# Tuning a minibinder against a cyanobacterial HEPN domain protein

The target is a HEPN domain-containing protein from Cyanophyceae.

Target sequence: MDKAKRTLVQFWLKKSQRDLTAAQKLAQELPDIAIYHCQQAAEKALKGFLVLHDTNPGDTHNINTLVRLASTFKPELAAVLKEAGYLSQYNQTYRYPMESTEDFNPTPGELKKADKLASDVYKNVIDSLPADITGN

Starting binder: MTEEEEEITFQAAEMLYQFRLELRSLERAGKAGDPSTKKLKKAVEKADAAVRADNFKKALKILKDYAQ

Folding the sequences together gives this model.
């Protein structure tokens, strides 16, 4: 169980980091897809944190819900990540590829904000995990 | 590790994690003696041994066979 839990936490963190990388690589050409990856990065990092604390993260995509659960184990996350819920709106954009994207193309400023918030979630999760899990 | 092997590893780790949480919940509810709880516990123990041996494919098979 220790090894399976360590493996699962590390998997969530790896996937979170890959989503941050994807957001960076897509930012100029596909900002609507890039910003979705920002939401995914935050979700996956928080799910990894909850797994460490034996808390079932469930199927939620709501970042505020995940931050609230995480803050029961590390209270300072509530204040530090209070704006991370902004990311939740970007989860559903690409399930319906036939929908118009004119009203849903994020501005450079919106993407920059989303990237900052996602990076802050990842950093705060990493800083809250034992070094033997993060490999640092 | 190939992408397929990573997916197997993730699925096995996630299923084992979820079944361990379920087992703990049943034990806290005083159901450790129930035949279904004992069956879950045996599956968890076998899958955990496979994981400790770095055989996530075997662990996944054990867990999927239990879940059917």
């Amino acid at each position: 169980m220790d090894k399976a839990k360590r493996t699962l936490v590390q998997f969530w963190l790896k996937k979170s980091q890959r989503d941050l990388t994807a957001a960076q690589k897509l930012a100029q050409e596909l900002p609507d897809i890039a910003i979705y990856h920002c939401q995914q990065a935050a979700e996956k990092a928080l799910k990894g944190f909850l797994v460490l604390h034996d808390t079932n993260p469930g199927d939620t995509h709501n970042i505020n819900t995940l931050v609230r659960l995480a803050s029961t184990f590390k209270p300072e996350l509530a204040a530090v990540l209070k704006e991370a819920g902004y990311l939740s709106q970007y989860n559903q954009t690409y399930r319906y590829p036939m929908e118009s994207t004119e009203d849903f193309n994020p501005t450079p400023g919106e993407l920059k904000k989303a990237d900052k918030l996602a990076s802050d979630v990842y950093k705060n999760v990493i800083d809250s995990l034992p070094a033997d899990i993060t490999g640092n | 590790m190939t992408e397929e092997e990573e997916e197997i590893t993730f699925q096995a780790a996630e299923m084992l994690y979820q079944f361990r949480l379920e087992l703990r919940s049943l034990e806290r509810a005083g159901k450790a003696g129930d035949p279904s709880t004992k069956k879950l516990k045996k599956a968890v123990e076998k899958a955990d041994a496979a994981v400790r041996a770095d055989n996530f494919k075997k662990a996944l098979k054990i867990l999927k066979d239990y879940a059917q």

All structures and outcomes below are computed predictions, and none has been checked at the bench.

## 1. Thr9Ser + Tyr17His + Asp48Ile

Q: In the binder's first helix, Thr9 grazes target Thr7, while Tyr17 packs against target Lys5, Leu8, Val51 and Asp54 and hydrogen-bonds to the target backbone. Asp48, in helix 2, has no stable contact. What does replacing all three do?

A: The combination is predicted to be neutral, so the starting design remains the parent. Ser9 meets target Phe11, Ile48 stays unengaged, and His17 keeps only target Leu8 and Val51. A smaller ring may preserve enough of the packing.

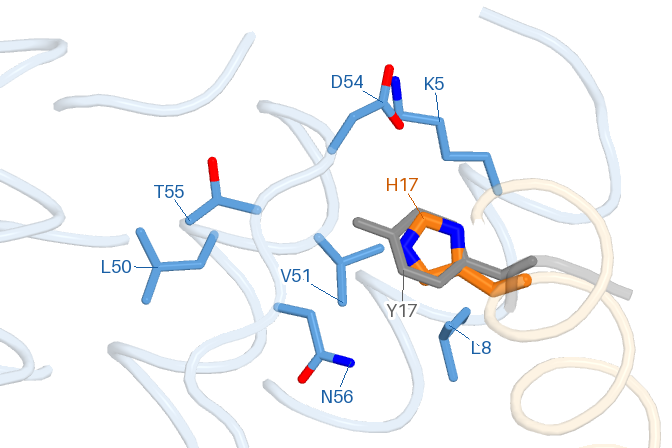
Tyr17His near target Leu8, Val51 and Asp54, with the old side chain gray, the new one orange and target residues blue. Only one of the repeated predictions is pictured each time, with dashes for its possible hydrogen bonds; some don't hold up in repeat predictions, and the text doesn't count them.

## 2. Glu14Lys

Q: Binder Glu14, in helix 1, brushes target Leu8 and Trp12. Does its charge matter?

A: Predicted affinity holds steady, and the parent stays. Lys14 only skims target Leu8, suggesting a position too peripheral for charge to count.

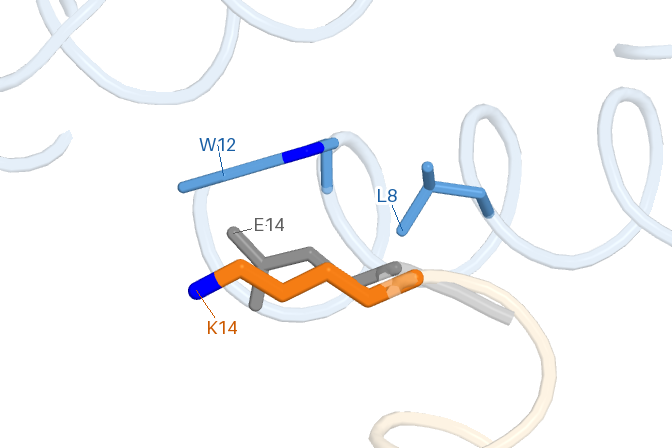
Glu14Lys with target Leu8 and Trp12.

## 3. Asp48Asn

Q: Binder Asp48 has no lasting partner on the target. What if it becomes an uncharged amide?

A: The mutant ranks lower and is dropped. Asn48 has no partner either, although binder Tyr17 loses target Lys5 and one backbone hydrogen bond. Direct contacts don't explain this result.

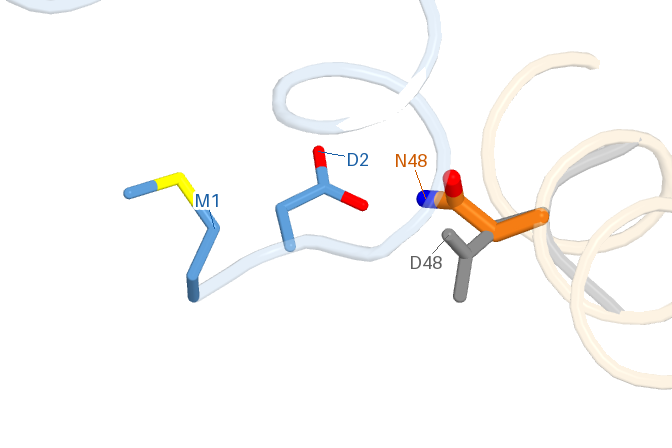
Asp48Asn with target Met1 and Asp2.

## 4. Phe10Tyr + Arg24Gly + Phe56Glu

Q: In helix 1, binder Phe10 lies against target Leu8, Phe11 and Trp12, and binder Arg24 forms a salt bridge with target Asp54. Binder Phe56, in helix 3, rests on target Thr7. How does this trio fare?

A: It is predicted to weaken binding and is not kept. Tyr10 loses target Trp12, Gly24 loses the bridge, and Glu56 trades its packing for a salt bridge to target Lys3. Lost nonpolar contact or glycine's poor helix propensity could be responsible.

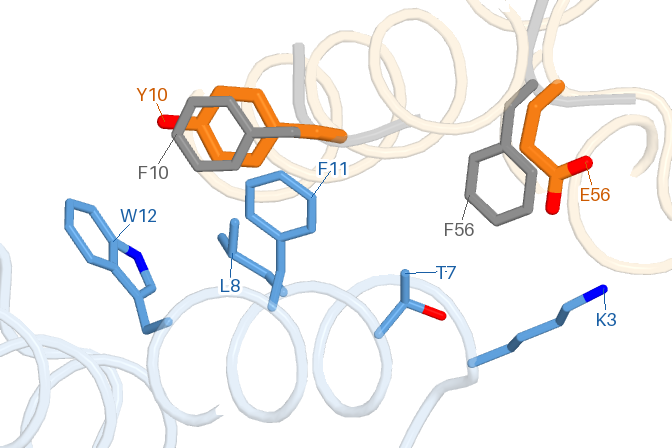
Phe10Tyr + Phe56Glu with target Lys3, Thr7, Leu8, Phe11 and Trp12.

## 5. Phe10Lys + Gln18Tyr + Arg24Asn

Q: Binder Phe10 and Arg24 change again, along with Gln18, a helix 1 residue that hydrogen-bonds to target Asn56. What follows?

A: The mutant ranks level with the parent, which stays. Lys10 touches only target Phe11, Asn24 disengages, and Tyr18 packs on target Asn56. Either the lost contacts are dispensable here or the tyrosine compensates.

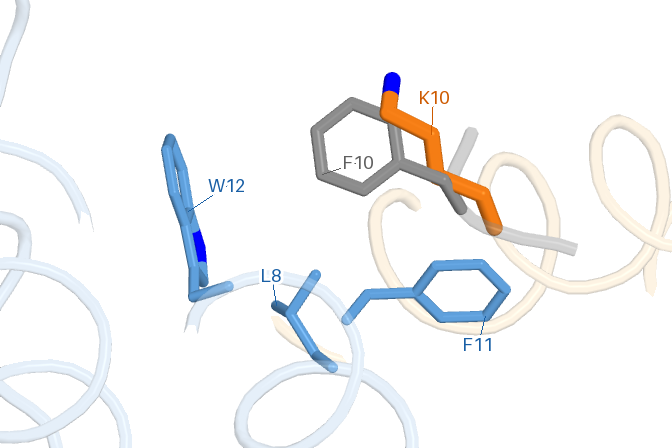
Phe10Lys with target Leu8, Phe11 and Trp12.

## 6. Ala13Ser + Arg20Trp + Arg52Glu

Q: In helix 1, binder Ala13 sits against target Thr7 and Leu8, and binder Arg20 has no stable contact. Binder Arg52, in helix 2, grazes target Lys3. What do these substitutions bring?

A: Predicted affinity rises sharply, and this mutant becomes the parent. Ser13 keeps target Leu8, Trp20 covers target Met1 and Asp54, and Glu52 packs on target Lys3. Binder Leu16 and Asp48 also reach target Met1. The indole may help bury that methionine, and glutamate may relieve repulsion near the lysine, but no substitution is tested alone.

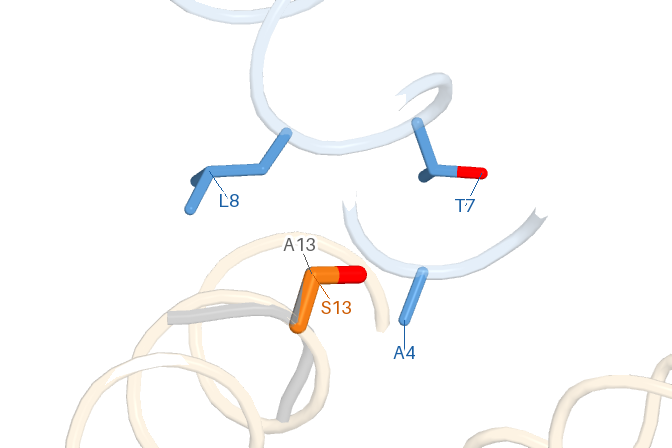
Ala13Ser with target Ala4, Thr7 and Leu8.

## 7. Ala50His

Q: Binder Ala50, in helix 2, makes no steady contact with the target. What does a larger side chain do?

A: The substitution is predicted to be neutral and is left behind. His50 finds no partner either, probably because it lies outside the interface.

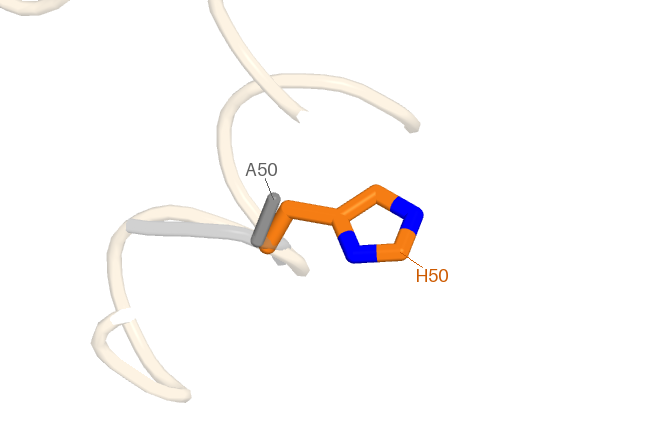
Ala50His, with no target residue close enough to draw.

## 8. Glu14Ser

Q: Binder Glu14 still only brushes target Leu8 and Trp12. What about shortening it?

A: The ranking is essentially unchanged, as is the parent. Ser14 grazes target Leu8, much as lysine did, again suggesting a tolerant edge position.

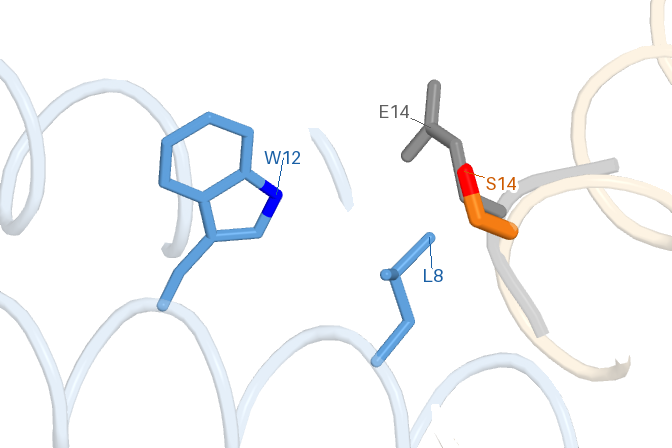
Glu14Ser with target Leu8 and Trp12.

## 9. Ser13Asp + Tyr17Leu + Arg24Gln

Q: Binder Ser13 touches target Leu8, and binder Arg24 pairs with target Asp54. Between them, Tyr17 packs on target Lys5, Leu8 and Val51 and hydrogen-bonds to the backbone of target Val51 and Thr55. How does the mutant compare?

A: It is predicted to be strongly deleterious and is discarded. No reliable binding arrangement emerges, so its contacts are unknown. A charge beside target Leu8 and the loss of the ring at 17 are both plausible causes.

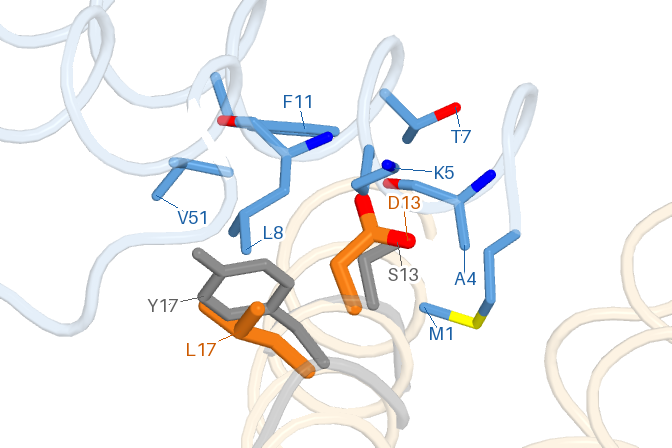
Tyr17Leu + Ser13Asp laid onto the parent's pose, with target residues including Thr7, Leu8 and Val51.

## 10. Met1Gln + Leu21Ile + Val51Ala

Q: The binder's own Met1 is unengaged, its Leu21 in helix 1 touches target Asn56, and its Val51 in helix 2 packs against target Lys3 and Ala4. What happens when these change?

A: Predicted affinity falls, so the parent stays. Gln1 remains free, Ile21 and Ala51 barely reach the target, and binder Phe56 loses target Thr7. Alanine may be too small to fill the valine's space.

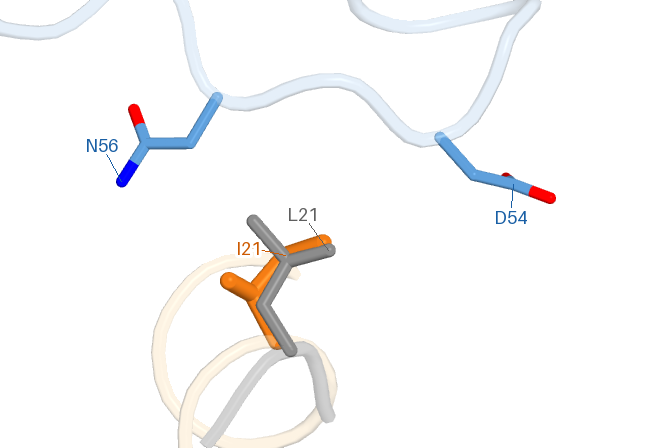
Leu21Ile with target Asp54 and Asn56.

## 11. Leu21Met

Q: Binder Leu21 leans on target Asn56, in a loop. How does a more flexible side chain do?

A: The mutant ranks alongside the parent and is not adopted. Met21 shifts to target Asp54 and Thr55, apparently exchanging one modest contact for another.

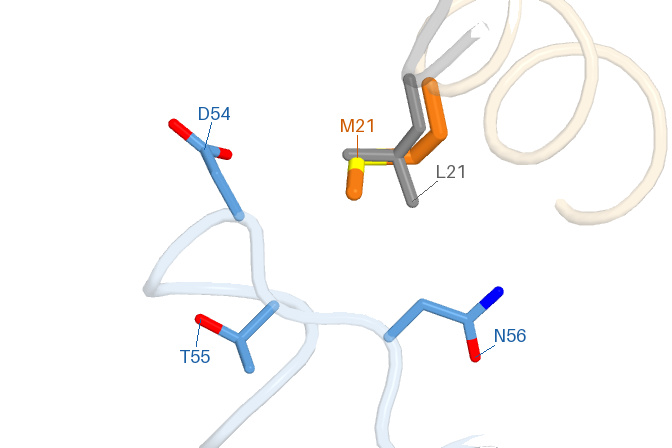
Leu21Met with target Asp54, Thr55 and Asn56.

## 12. Tyr17Thr + Asp48Glu + Glu52Val

Q: Binder Tyr17 spans target Lys5, Leu8 and Val51. In helix 2, binder Asp48 now packs on target Met1 and hydrogen-bonds to its backbone, while Glu52 meets target Lys3. What is the effect of replacing them?

A: The mutant ranks far lower and is set aside, with no dependable pose to inspect. Both mutants lacking a ring at 17 have now fared this way, although the helix 2 substitutions could also contribute.

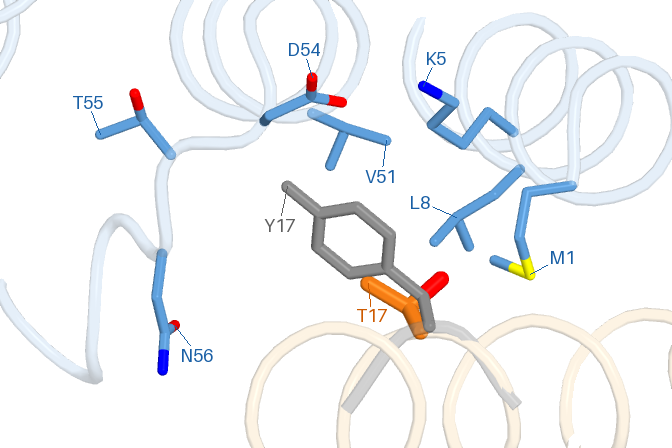
Tyr17Thr laid onto the parent's pose, with target residues including Leu8, Val51 and Asp54.

## 13. Tyr17Trp

Q: Binder Tyr17 combines packing around target Leu8 and Val51 with two backbone hydrogen bonds. What does an indole do in its place?

A: This mutant is predicted to bind more tightly and becomes the parent. Trp17 gives up the hydrogen bonds and target Lys5, but packs on target Met1, Leu8, Val51, Asp54, Thr55 and Asn56. Broad coverage seems to matter more here than the hydroxyl does.

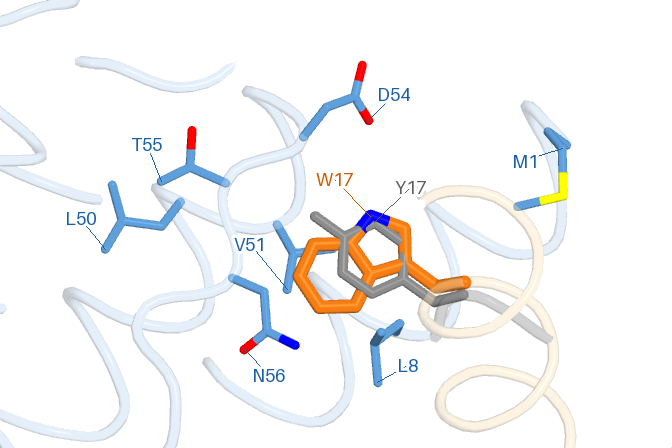
Tyr17Trp with target residues including Met1, Leu8, Val51 and Asp54.

## 14. Glu6Gln + Phe10His + Glu14Met

Q: Along helix 1, binder Glu6 packs on target Phe11 and forms a salt bridge with target Lys14. Binder Phe10 contacts target Leu8, Phe11, Trp12 and Lys15, and binder Glu14 touches target Leu8. How do these substitutions play out?

A: Together they are predicted to be deleterious and are not retained. Met14 adds target Trp12, but Gln6 barely reaches target Lys14 and His10 keeps only target Phe11. Since Lys10 was tolerated with similarly reduced packing, the lost salt bridge may matter.

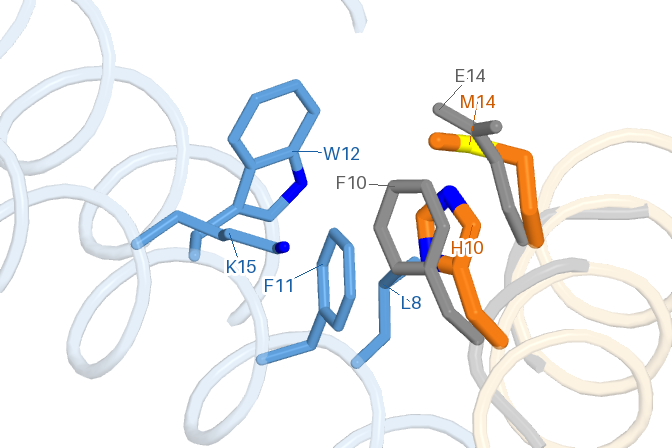
Phe10His + Glu14Met with target Leu8, Phe11, Trp12 and Lys15.

## 15. Leu21Val

Q: Binder Leu21 now rests on target Asp54. Does its length matter?

A: Predicted affinity is about the same, and the parent stays. Val21 keeps the contact, suggesting that this spot accepts nonpolar side chains of several sizes.

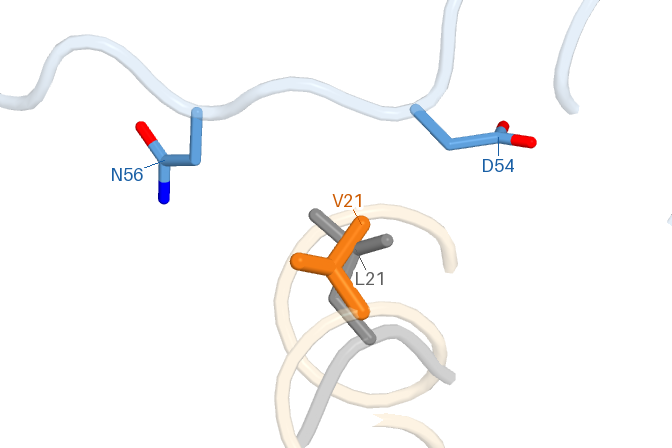
Leu21Val with target Asp54 and Asn56.

## 16. Glu6Leu + Thr9Ile + Leu21Met

Q: Binder Glu6 and Thr9 both touch target Phe11, with Glu6 also bridging to target Lys14, and binder Leu21 meets target Asp54. What does a more hydrophobic set do?

A: It is predicted to bind more weakly and is dropped. Leu6 and Ile9 still pack on target Phe11, and Met21 adds target Thr55, but the salt bridge is gone. Leu21Met was neutral in the previous parent, which points toward position 6 or 9.

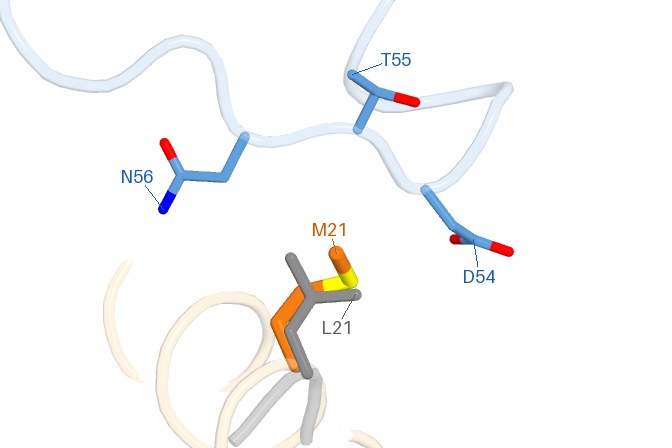
Leu21Met with target Asp54, Thr55 and Asn56.

## 17. Glu6Asp + Val51Ser + Asp54Tyr

Q: Binder Glu6 pairs with target Lys14, binder Val51 packs on target Lys3 and Ala4, and the binder's loop residue Asp54 forms a salt bridge with target Lys3. Where does this mutant land?

A: It ranks lower, leaving the parent in place. Asp6 preserves its bridge, Tyr54 replaces an ion pair with packing and a hydrogen bond to target Lys3, and Ser51 hardly makes contact. As with alanine, shrinking binder position 51 is a possible cause, as is the lost ion pair.

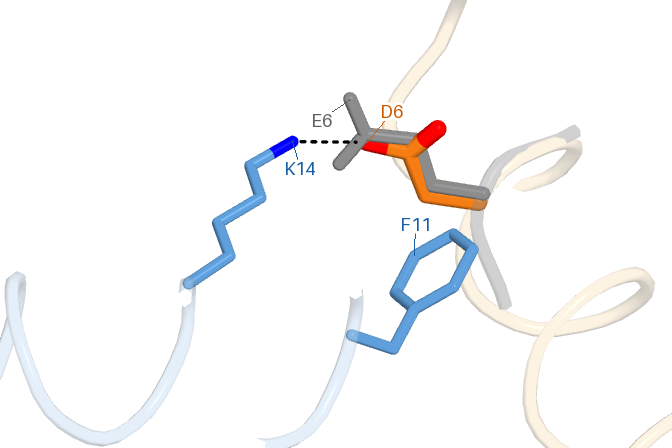
Glu6Asp with target Phe11 and Lys14.

## 18. Glu6Phe + Phe10His + Leu16Lys

Q: Binder Glu6 and Phe10 share target Phe11 and reach target Lys14 and Trp12, respectively. Binder Leu16, also in helix 1, packs on target Met1 and Ala4. What comes of changing them?

A: Predicted affinity falls steeply, and the mutant is not kept. Phe6 packs without a salt bridge, and His10 retains only target Phe11. Lys16 pairs with target Asp2 but loses target Met1, as do binder Trp17 and Trp20. The new charge may disrupt the nonpolar cluster around that methionine.

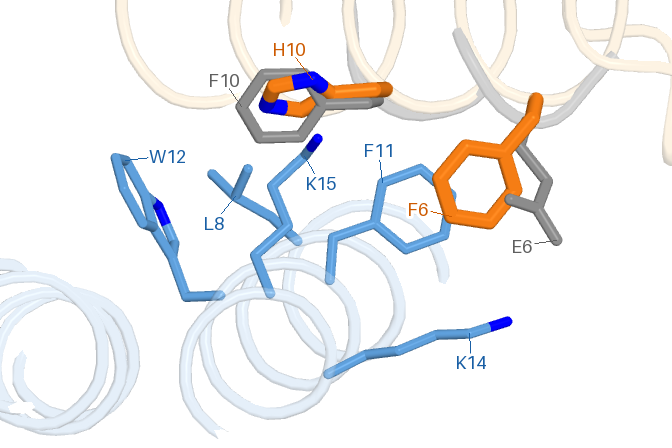
Phe10His + Glu6Phe with target Leu8, Phe11, Trp12, Lys14 and Lys15.

## What this target wants from a binder

The best design is mutant 13, carrying Ala13Ser + Tyr17Trp + Arg20Trp + Arg52Glu. It ranks far higher than the start, and its interface is predicted with confidence.

Final binder: MTEEEEEITFQASEMLWQFWLELRSLERAGKAGDPSTKKLKKAVEKADAAVEADNFKKALKILKDYAQ

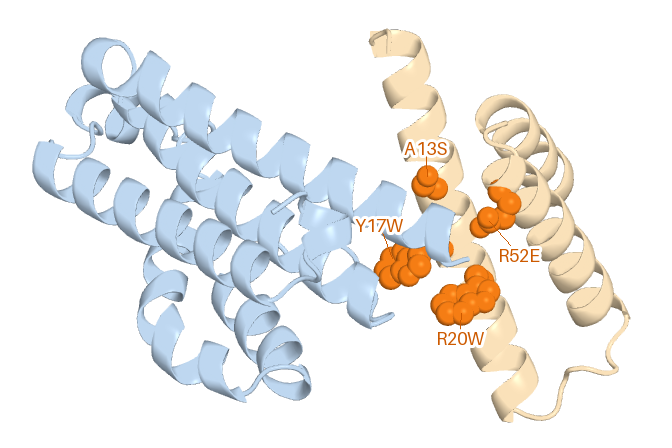
The final complex, with the target pale blue, the binder pale orange and side chains that differ from the start as orange spheres.

The predictions favor a large aromatic residue at binder position 17, spanning target Leu8, Val51 and the Asp54 to Asn56 loop. Tryptophan there is the only gain traced to a single substitution. The remaining preferences rest largely on combined changes: Leu16 and Trp20 around target Met1, a small uncharged residue at 13, and nonpolar bulk at binder position 51 against target Lys3 and Ala4. Phe10 covers target Phe11 and Trp12 well, although one mutant manages without it.

Acidic residues appear to suit the edges, with binder Glu6 facing target Lys14 and binder Glu52 and Asp54 near target Lys3. Binder Asp48 is also worth keeping, while positions 14, 21 and 50 tolerate the single substitutions tried.

The predictions argue against losing the ring at 17, placing a charge at 13 or 16, shrinking binder Val51, or giving up the salt bridge at 6.